The target is the UPF0102 protein FTF0898c from Francisella tularensis subsp. tularensis.

Target sequence: MQTIEIGNKAELQACKFLHTQALEILAHNFKALPYGEIDIIALDKDTLIFIEVKYRSKTKFAQAEEMLTYSKQQKLVNSASIYLQHNPQYQDYQCRFDLIAINESNINWIKNAFGVI

Starting antibody Fv, numbered sequentially along each chain: VH: EVQLVESGGGLVQPGGSLRLSCAASGFNLFNSWMNWVRQAPGKGLEWVGQIKAKLNSYTTHYAESVKGRFTISRDDSKNSLYLQMNSLKTEDTAVYYCARRNIQTSSGLDYWGQGTTVTVSS VL: DIVMTQTPLSLSVTPGQPASISCKSSQSLVRSSGKTLLNWVLQKPGQSPQRLIYEVSNRASGVPDRFSGSGSGTDFTLKISRVEAEDVGVYYCMQSLSYYTFGQGTKLEIK

Predicted complex (target, then binder):
């Protein structure tokens, strides 16, 4: 209960932040059972951005690898695949996966949080 | 360091089959669209086909000249790309390159392998 | 299919002199986002192709600033301000809007 409410507040905060960055929000809490869900899907011109939102308490932010395990990365990719199947107009768009880490004072937007060498 | 290494080329008779491989290292094939491009002796570059990433359901697209005869596949767990070539013709004689398009960054084919030679001759 | 047409197909240049290669596409290469997906690829003698320029005018990493790309819509130009011996090879334009097609190539030689 409390964790869900905190997560929802963090996701809303991330959406507001992304609007200030001129991103179009395409979806919030996209569900792709049995694979999982994507917190935010946004569009920056012709780039689709699949975003995981993590809330952290007052401690410093961890590295992206610590916040996005390989298993979570796979779930995000599988869920994004379902989104693209439902939205074929985006099949040729560039895609990336971002992490937004939030505490009460800060938003840390990690672009290309995985899948880039 | 990013590297793409093709293998499996050789001499084959018209009507025959051959399977090419491309081993990727220095990056995870996972988020890349992968392409085959060929170059006939003394000729220019000709795109052969593309396979998209897992997030795109591995969809494929082929140049008209090879459609129905060539099949692109990939195995992300082995970081490898494949080209199955069937019903080979003499005009398929070429050096075959694998080339990467990174779906997280813009545009073009940013890395190319060294190529493998296919000769289709009686 | 988008057809790419290069001129000239062969170019012989004295070292230190400029070179210019034209590329025309059969249709606009502008994506809905406003990006123009025209690329230049260089194949040096005995080597595999390598990316030279992407999105009309952006040099790939390690490409000297004597190379510049320009153009819009369907008409594009690659310029080399001062040709050096290492610049010999075949230059291809390539569209990446609808899969990929290459121009015929322009062979650059040193006199």
């Amino acid at each position: 209960m409390q964790t869900i409410e905190i997560g929802n507040k963090a996701e809303l905060q991330a959406c507001k932040f992304l609007h200030t960055q001129a991103l179009e929000i395409l979806a919030h809490n996209f569900k792709a059972l049995p694979y999982g869900e994507i917190d935010i899907i946004a569009l920056d011109k012709d780039t689709l951005i699949f975003i995981e939102v993590k809330y952290r308490s007052k401690t410093k932010f961890a590295q992206a690898e610590e916040m996005l395990t390989y298993s979570k990365q796979q779930k995000l990719v599988n869920s994004a695949s379902i989104y693209l199947q439902h939205n074929p107009q985006y099949q040729d768009y560039q895609c990336r996966f971002d992490l937004i880490a939030i505490n009460e004072s800060n938003i840390n937007w990690i672009k290309n949080a995985f899948g880039v060498i | 360091e990013v590297q793409l290494v093709e293998s499996g080329g050789g001499l084959v008779q018209p009507g025959g089959s051959l399977r090419l491989s491309c081993a990727a290292s220095g990056f995870n094939l996972f988020n890349s669209w992968m392409n085959w491009v060929r170059q006939a002796p003394g000729k220019g570059l000709e795109w052969v086909g593309q396979i998209k990433a897992k997030l795109n359901s591995y969809t494929t697209h082929y140049a008209e000249s090879v459609k129905g005869r060539f099949t692109i596949s990939r195995d992300d767990s082995k970081n490898s790309l494949y080209l199955q070539m069937n019903s080979l013709k003499t005009e398929d004689t070429a050096v075959y390159y694998c080339a990467r398009r990174n779906i997280q960054t813009s545009s073009g084919l940013d890395y190319w392998g060294q190529g493998t030679t296919v000769t289709v001759s009686s | 299919d988008i057809v790419m047409t290069q001129t000239p197909l062969s170019l012989s240049v004295t070292p230190g002199q400029p070179a210019s290669i034209s590329c025309k596409s059969s249709q606009s290469l502008v994506r809905s986002s406003g990006k123009t997906l025209l690329n230049w690829v260089l194949q040096k003698p005995g080597q595999s192709p390598q990316r030279l320029i992407y999105e009309v005018s952006n040099r790939a990493s390690g490409v000297p600033d004597r190379f510049s790309g320009s153009g819009s819509g369907t008409d594009f130009t690659l310029k080399i301000s001062r040709v050096e011996a290492e610049d010999v090879g075949v230059y291809y334009c390539m569209q990446s809007l609808s899969y990929y097609t290459f121009g015929q190539g322009t062979k650059l030689e040193i006199k």

All structures and effects on binding described here are computational predictions, not measurements.

## Mutant 1: heavy N31L and N56H

In the starting design, heavy N31 only grazes target F97, F114 and G115, as heavy N56 does target L84 and Q91. With both changed, predicted affinity increases, and the mutant becomes the parent for further changes. The leucine rests against target F114 and G115, and the histidine against Q91. Closer packing probably helps, though the two contributions cannot be separated.

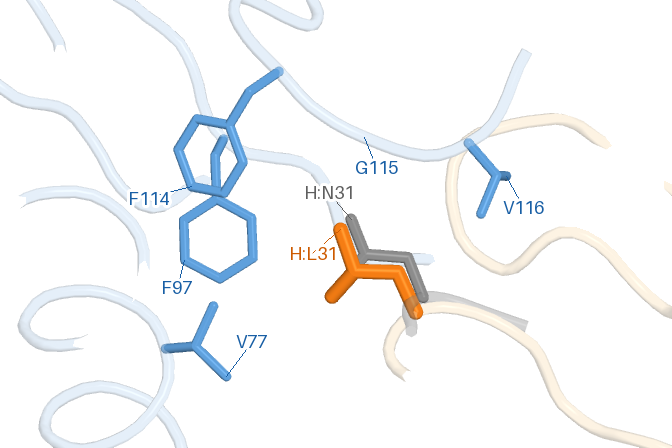
Heavy N31L, with the old side chain in gray, the new in orange, and target residues including F97, F114 and G115 in blue. The close-ups each come from a single predicted structure, whose polar contacts are dashed; the description keeps to bonds found in a majority of the models.

## Mutant 2: heavy K52R

Heavy K52 forms a salt bridge with target D92. Arginine gives a better predicted binder and is carried forward. The bridge persists and heavy S106 gains a hydrogen bond to target Q94, but the arginine's own contacts do not explain the improvement.

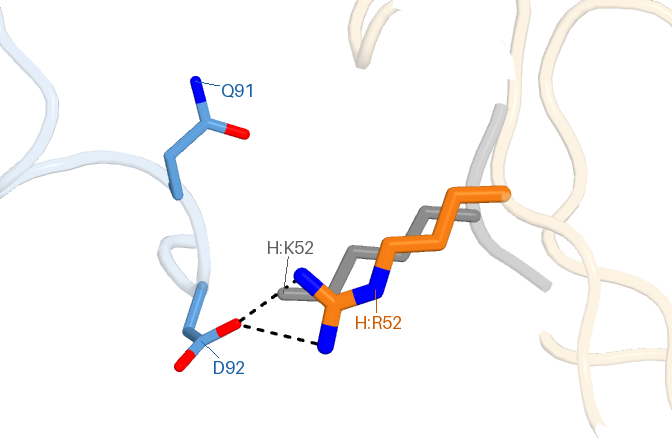
Heavy K52R beside target Q91 and D92.

## Mutant 3: heavy F30L, L31M and R52K

Heavy F30 contacts target V77 and F114, heavy L31 meets target F97, F114 and G115, and heavy R52 pairs with target D92. The combination is computed to be favorable and becomes the parent. Leucine keeps the phenylalanine's partners, methionine lies against target F97 and G115, and the restored lysine adds a hydrogen bond to the target Q91 backbone. The flexible methionine may fit this nonpolar patch better, although no change is isolated here.

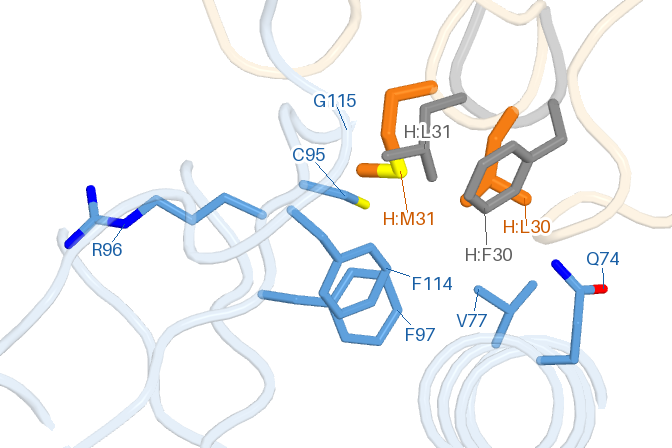
Heavy L31M and F30L near target V77, F97, F114 and G115.

## Mutant 4: heavy G26Y, Q104S and S106Y

Heavy G26 and S106 skim target I117 and Q94, respectively. Heavy Q104 lies against target R96 and V116 and hydrogen-bonds to N112 and the F114 backbone. Predicted affinity is lower for this mutant. Heavy S104 keeps only the bond to target N112, heavy Y106 engages target D46 and Q94, and heavy Y26 adds nothing. The new contacts may not repay those lost, or a tyrosine may be poorly accommodated.

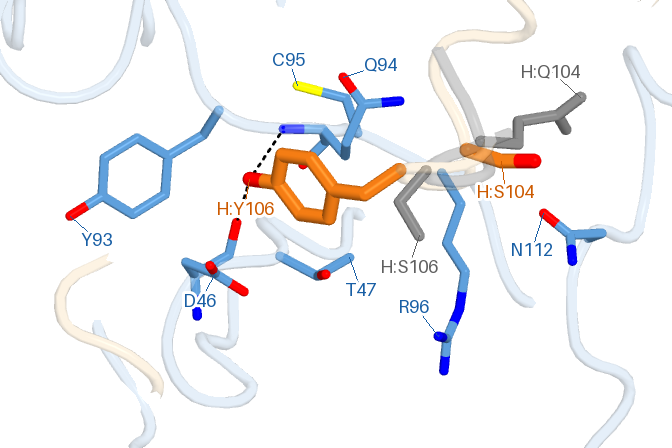
Heavy Q104S and S106Y near target D46, Q94, R96 and N112.

## Mutant 5: heavy L30Y, T105S and S106L

Heavy L30 sits against target V77 and F114, while heavy T105 and S106 scarcely reach target Q94. The result is a poorer predicted binder. Although heavy L106 meets target Y93 and Q94, the tyrosine exchanges nonpolar contacts for a hydrogen bond to target Q73, plausibly a poor trade.

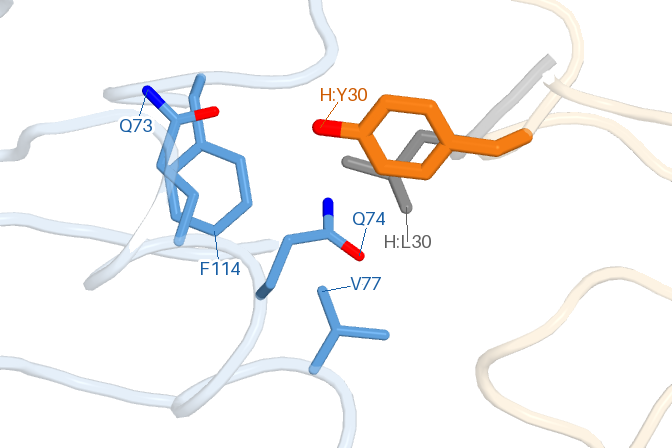
Heavy L30Y with target Q73, Q74, V77 and F114.

## Mutant 6: heavy L30T and I103L, light S33D

Heavy L30 touches target V77 and F114, and heavy I103 shares a backbone hydrogen bond with target C95. Light S33 contacts target K45 and hydrogen-bonds to D46. Predicted affinity decreases sharply, and no reliable binding arrangement emerges. Repulsion between the new aspartate and target D46 is one possible cause.

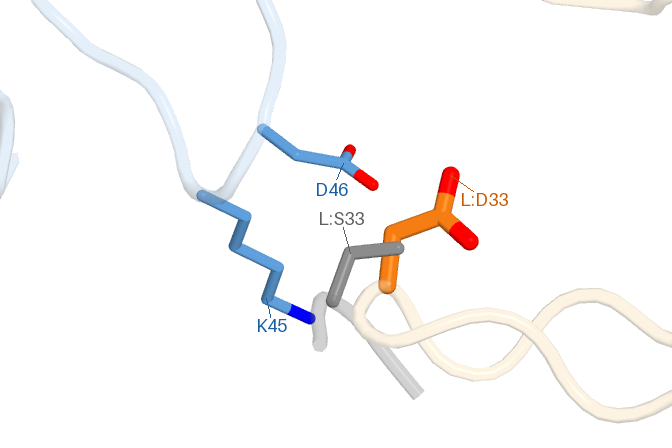
Light S33D beside target K45 and D46.

## Mutant 7: heavy L55N

Heavy L55 nestles among target F50, A80, L84, C95 and F97, its backbone bonded to S81. This single change is computed to be highly unfavorable. The antibody can no longer be placed with confidence, probably because a polar amide, though similar in size, gives up water without compensation in a hydrophobic pocket.

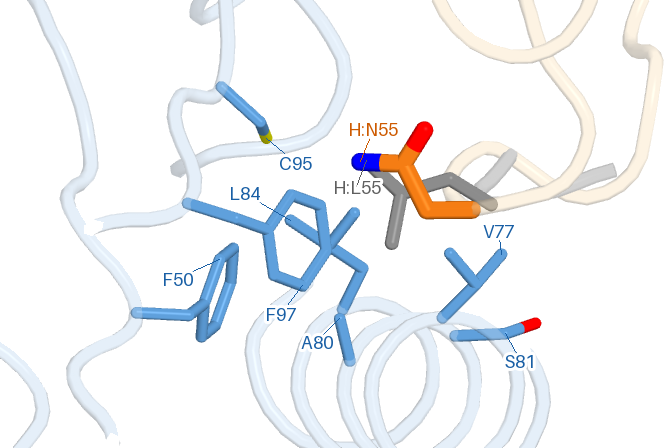
Heavy L55N among target F50, A80, L84, C95 and F97.

## Mutant 8: heavy N28S, L30E and M31L

Heavy N28 has no lasting target contact, whereas heavy L30 and M31 together cover target V77, F97, F114 and G115. Predicted affinity decreases. The serine stays unengaged, the glutamate hydrogen-bonds to target Q74, and the leucine meets F114 and G115. Reduced coverage of target V77 and F97 may be responsible.

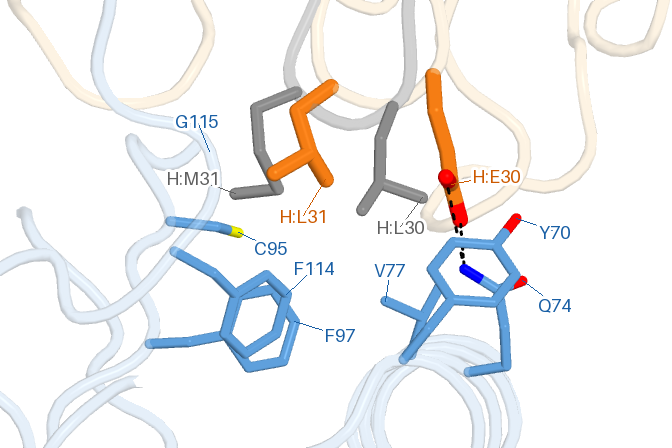
Heavy M31L and L30E near target Q74, V77, F97 and F114.

## Mutant 9: light R31A

Light R31 makes a salt bridge with target D46 and a hydrogen bond to Q94. With alanine, predicted affinity is lower. The short side chain reaches neither partner, suggesting that these polar interactions contribute to the interface.

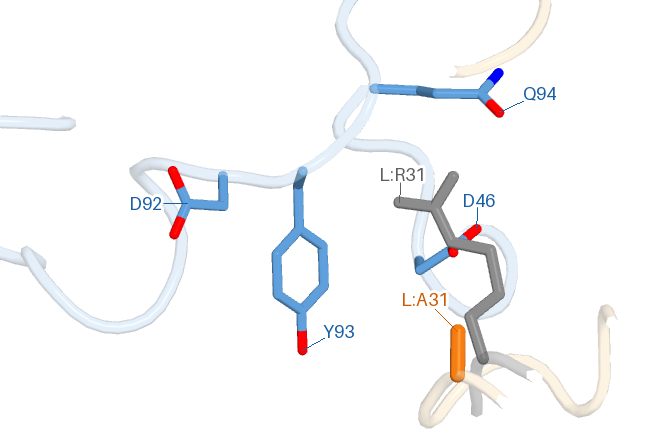
Light R31A near target D46 and Q94.

## Mutant 10: heavy L29I, L30E and M31F

Heavy L29 lacks a consistent target partner, heavy L30 meets target V77 and F114, and heavy M31 meets target F97 and G115. Predicted affinity is essentially unchanged, so the parent stays. The isoleucine remains unengaged and the glutamate again bonds to target Q74, but the phenylalanine spans V77, F97, F114 and G115. Its ring may replace the packing its neighbor gives up.

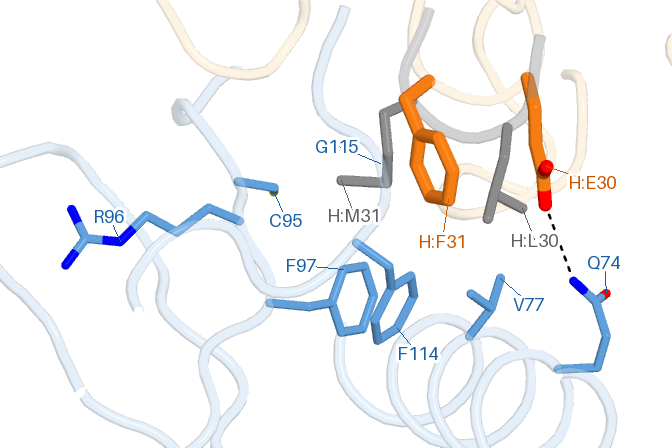
Heavy M31F and L30E near target Q74, V77, F97 and F114.

## Mutant 11: heavy M31L

Heavy M31, which lies over target F97 and G115, is now changed alone. Leucine makes a poorer predicted binder. It retains only target F97, and heavy L30 loses target F114. An unbranched side chain may follow this surface more closely than a branched one.

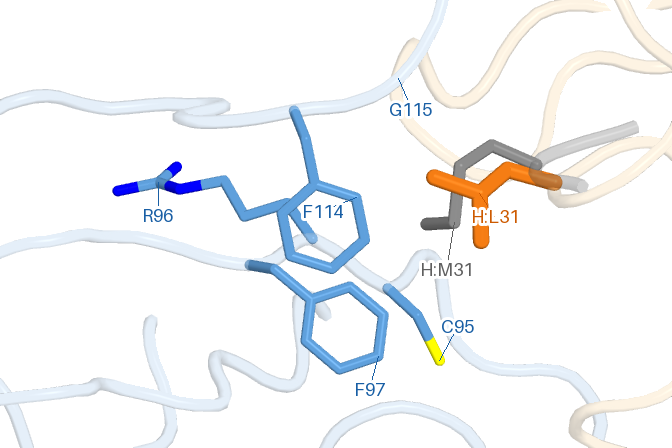
Heavy M31L beside target F97, F114 and G115.

## Mutant 12: heavy L55I and Q104Y

Heavy L55 fills the pocket around target F50, and heavy Q104 engages target R96, N112, F114 and V116. Predicted affinity is far lower. The antibody shifts: isoleucine no longer reaches target F50, A80 or F97, tyrosine touches only N112, and heavy I103 loses its bond to target C95. Shape, as well as hydrophobicity, probably matters in the pocket, though either change could drive the loss.

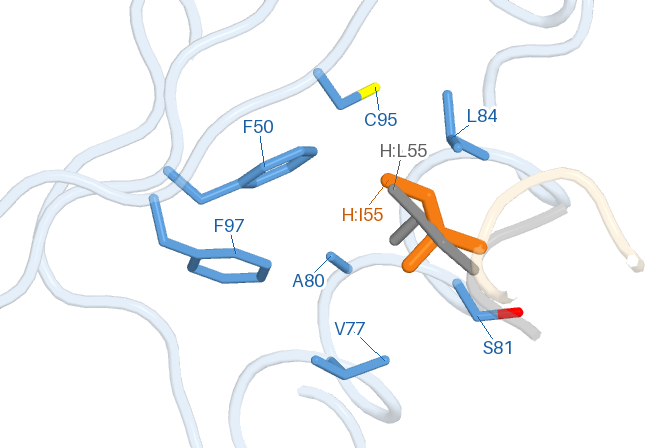
Heavy L55I among target F50, V77, A80, L84 and F97.

## Mutant 13: heavy M31N and H56N

Heavy M31 contacts target F97 and G115, and heavy H56 contacts target Q91. Restoring both starting asparagines is computed to be strongly unfavorable. The first keeps only target G115, and the second merely brushes L84 and Q91. As mutant 1 suggests, these small polar residues seem to cover too little surface.

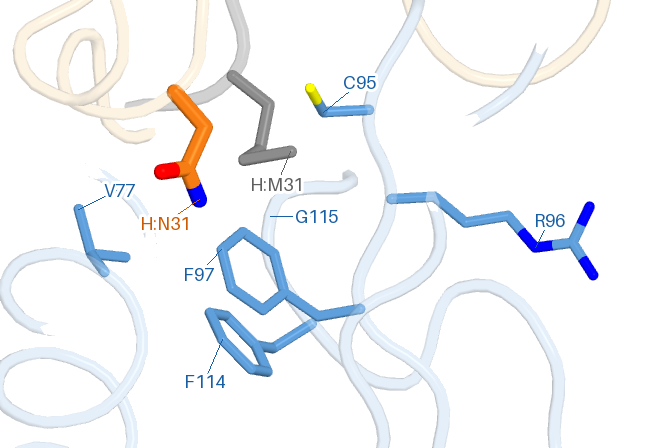
Heavy M31N near target F97, F114 and G115.

## Mutant 14: heavy Q104S

Heavy Q104 touches target R96 and V116 and bonds to N112 and the F114 backbone. Serine leaves predicted affinity about the same and is not adopted. It retains target R96 and N112, while its backbone bonds to Q94 and C95, perhaps compensating for its shorter reach. This change alone therefore seems insufficient to explain mutant 4.

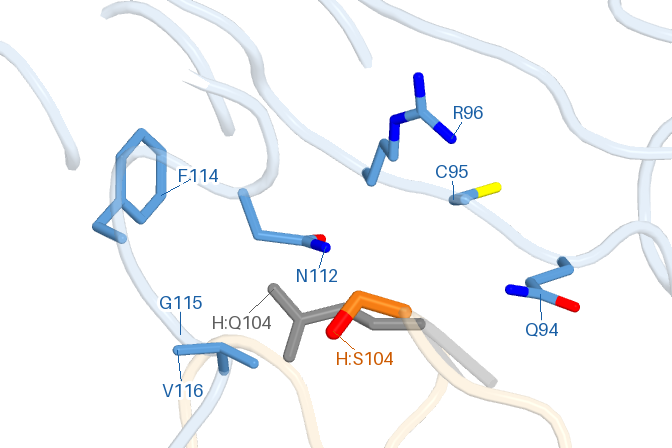
Heavy Q104S with target Q94, C95, R96 and N112.

## Mutant 15: heavy N28T

Heavy N28 makes no persistent contact with the target. Predicted affinity hardly moves, and the parent is kept. Threonine is equally unengaged, which likely explains the tolerance.

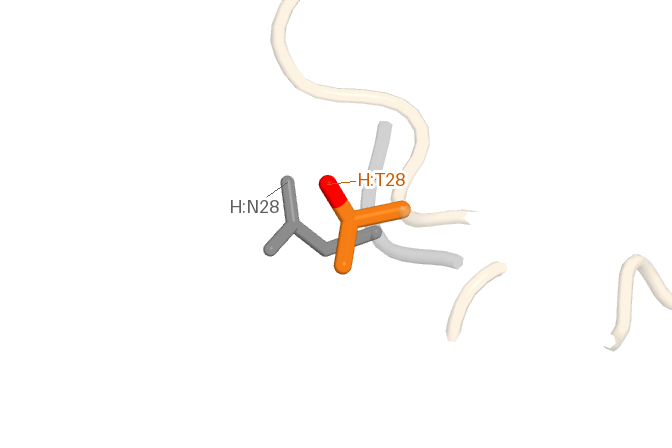
Heavy N28T, with no target residue near enough to draw.

## Mutant 16: heavy L30F and S57Y, light S33K

Heavy L30 contacts target V77 and F114, heavy S57 grazes target S81 and Q85, and light S33 meets target K45 and D46. Together the changes lower predicted affinity. The tyrosine bonds to both of the serine's neighbors and the lysine forms a salt bridge with target E24. However, the lysine lets go of target D46 and the phenylalanine keeps only V77, losses that may outweigh the gains.

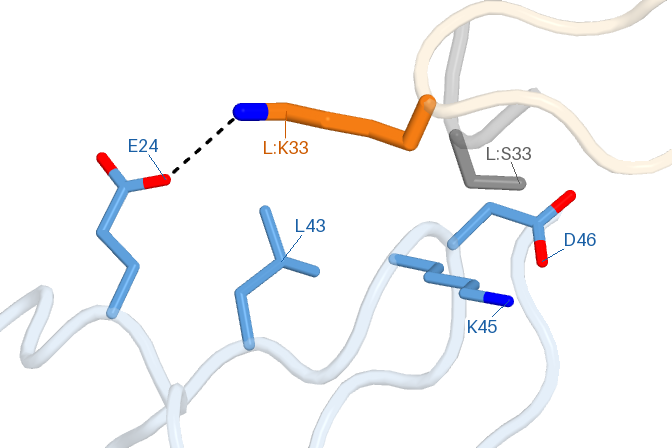
Light S33K near target E24, K45 and D46, with the old binder overlaid on the new pose.

## Mutant 17: heavy K52R and L55Y

Heavy K52 bonds to target Q91 and D92, while heavy L55 occupies the hydrophobic pocket. The mutant is a poorer predicted binder. Arginine keeps the salt bridge, but the antibody moves and tyrosine lies against target S81, L84, Q85 and Q91. Since arginine is computed to be favorable in mutant 2, a ring too large for the pocket is the likelier cause.

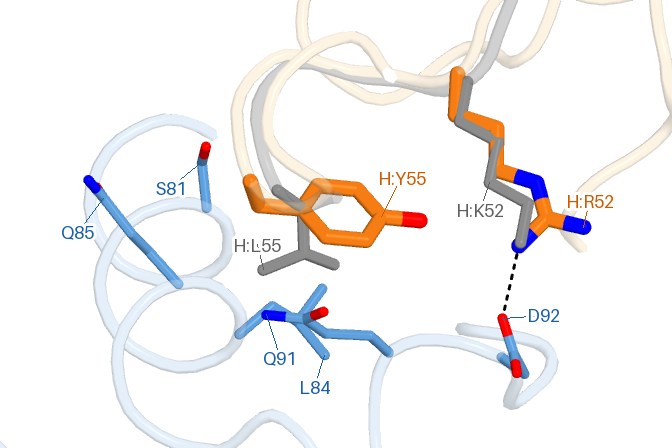
Heavy L55Y and K52R near target S81, L84, Q91 and D92, with the old binder overlaid on the new pose.

## The resulting design

Mutant 3 is the best overall, differing from the start by heavy F30L, N31M and N56H. Its predicted affinity is far higher than that of the starting design, and its interface is modelled with moderate confidence.

Final sequence: VH: EVQLVESGGGLVQPGGSLRLSCAASGFNLLMSWMNWVRQAPGKGLEWVGQIKAKLHSYTTHYAESVKGRFTISRDDSKNSLYLQMNSLKTEDTAVYYCARRNIQTSSGLDYWGQGTTVTVSS VL: DIVMTQTPLSLSVTPGQPASISCKSSQSLVRSSGKTLLNWVLQKPGQSPQRLIYEVSNRASGVPDRFSGSGSGTDFTLKISRVEAEDVGVYYCMQSLSYYTFGQGTKLEIK

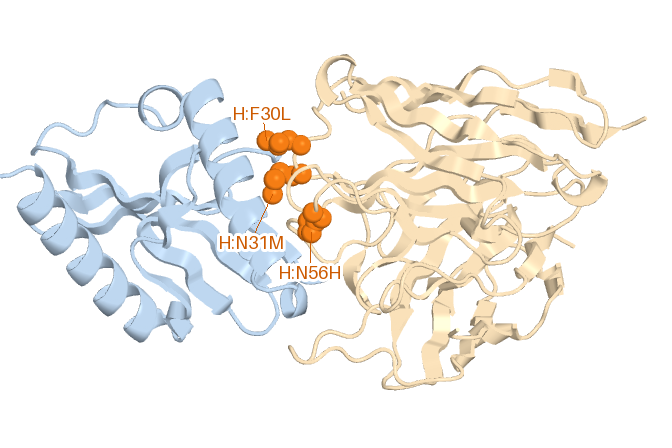
The final complex, with the target in pale blue, the binder in pale orange and the changed side chains as orange spheres.

The predictions favor, above all, leucine at heavy 55, in the pocket formed by target F50, A80, L84, C95 and F97. They also favor nonpolar coverage of target V77, F97, F114 and G115 by heavy L30 and M31, with phenylalanine at heavy 31 a possible alternative, and histidine at heavy 56 against target Q91. Around this core, the favored design pairs lysine or arginine at heavy 52 with target D92, light R31 and S33 with target D46, and the heavy I103 backbone with target C95. Heavy 104 accepts glutamine or serine, both of which bond to target N112.

The predictions argue against polar, bulky or differently branched residues at heavy 55, asparagines at both heavy 31 and 56, and removal of light R31. More tentatively, because these changes occur only in combinations, they disfavor either charge at light 33 and large side chains at heavy 106.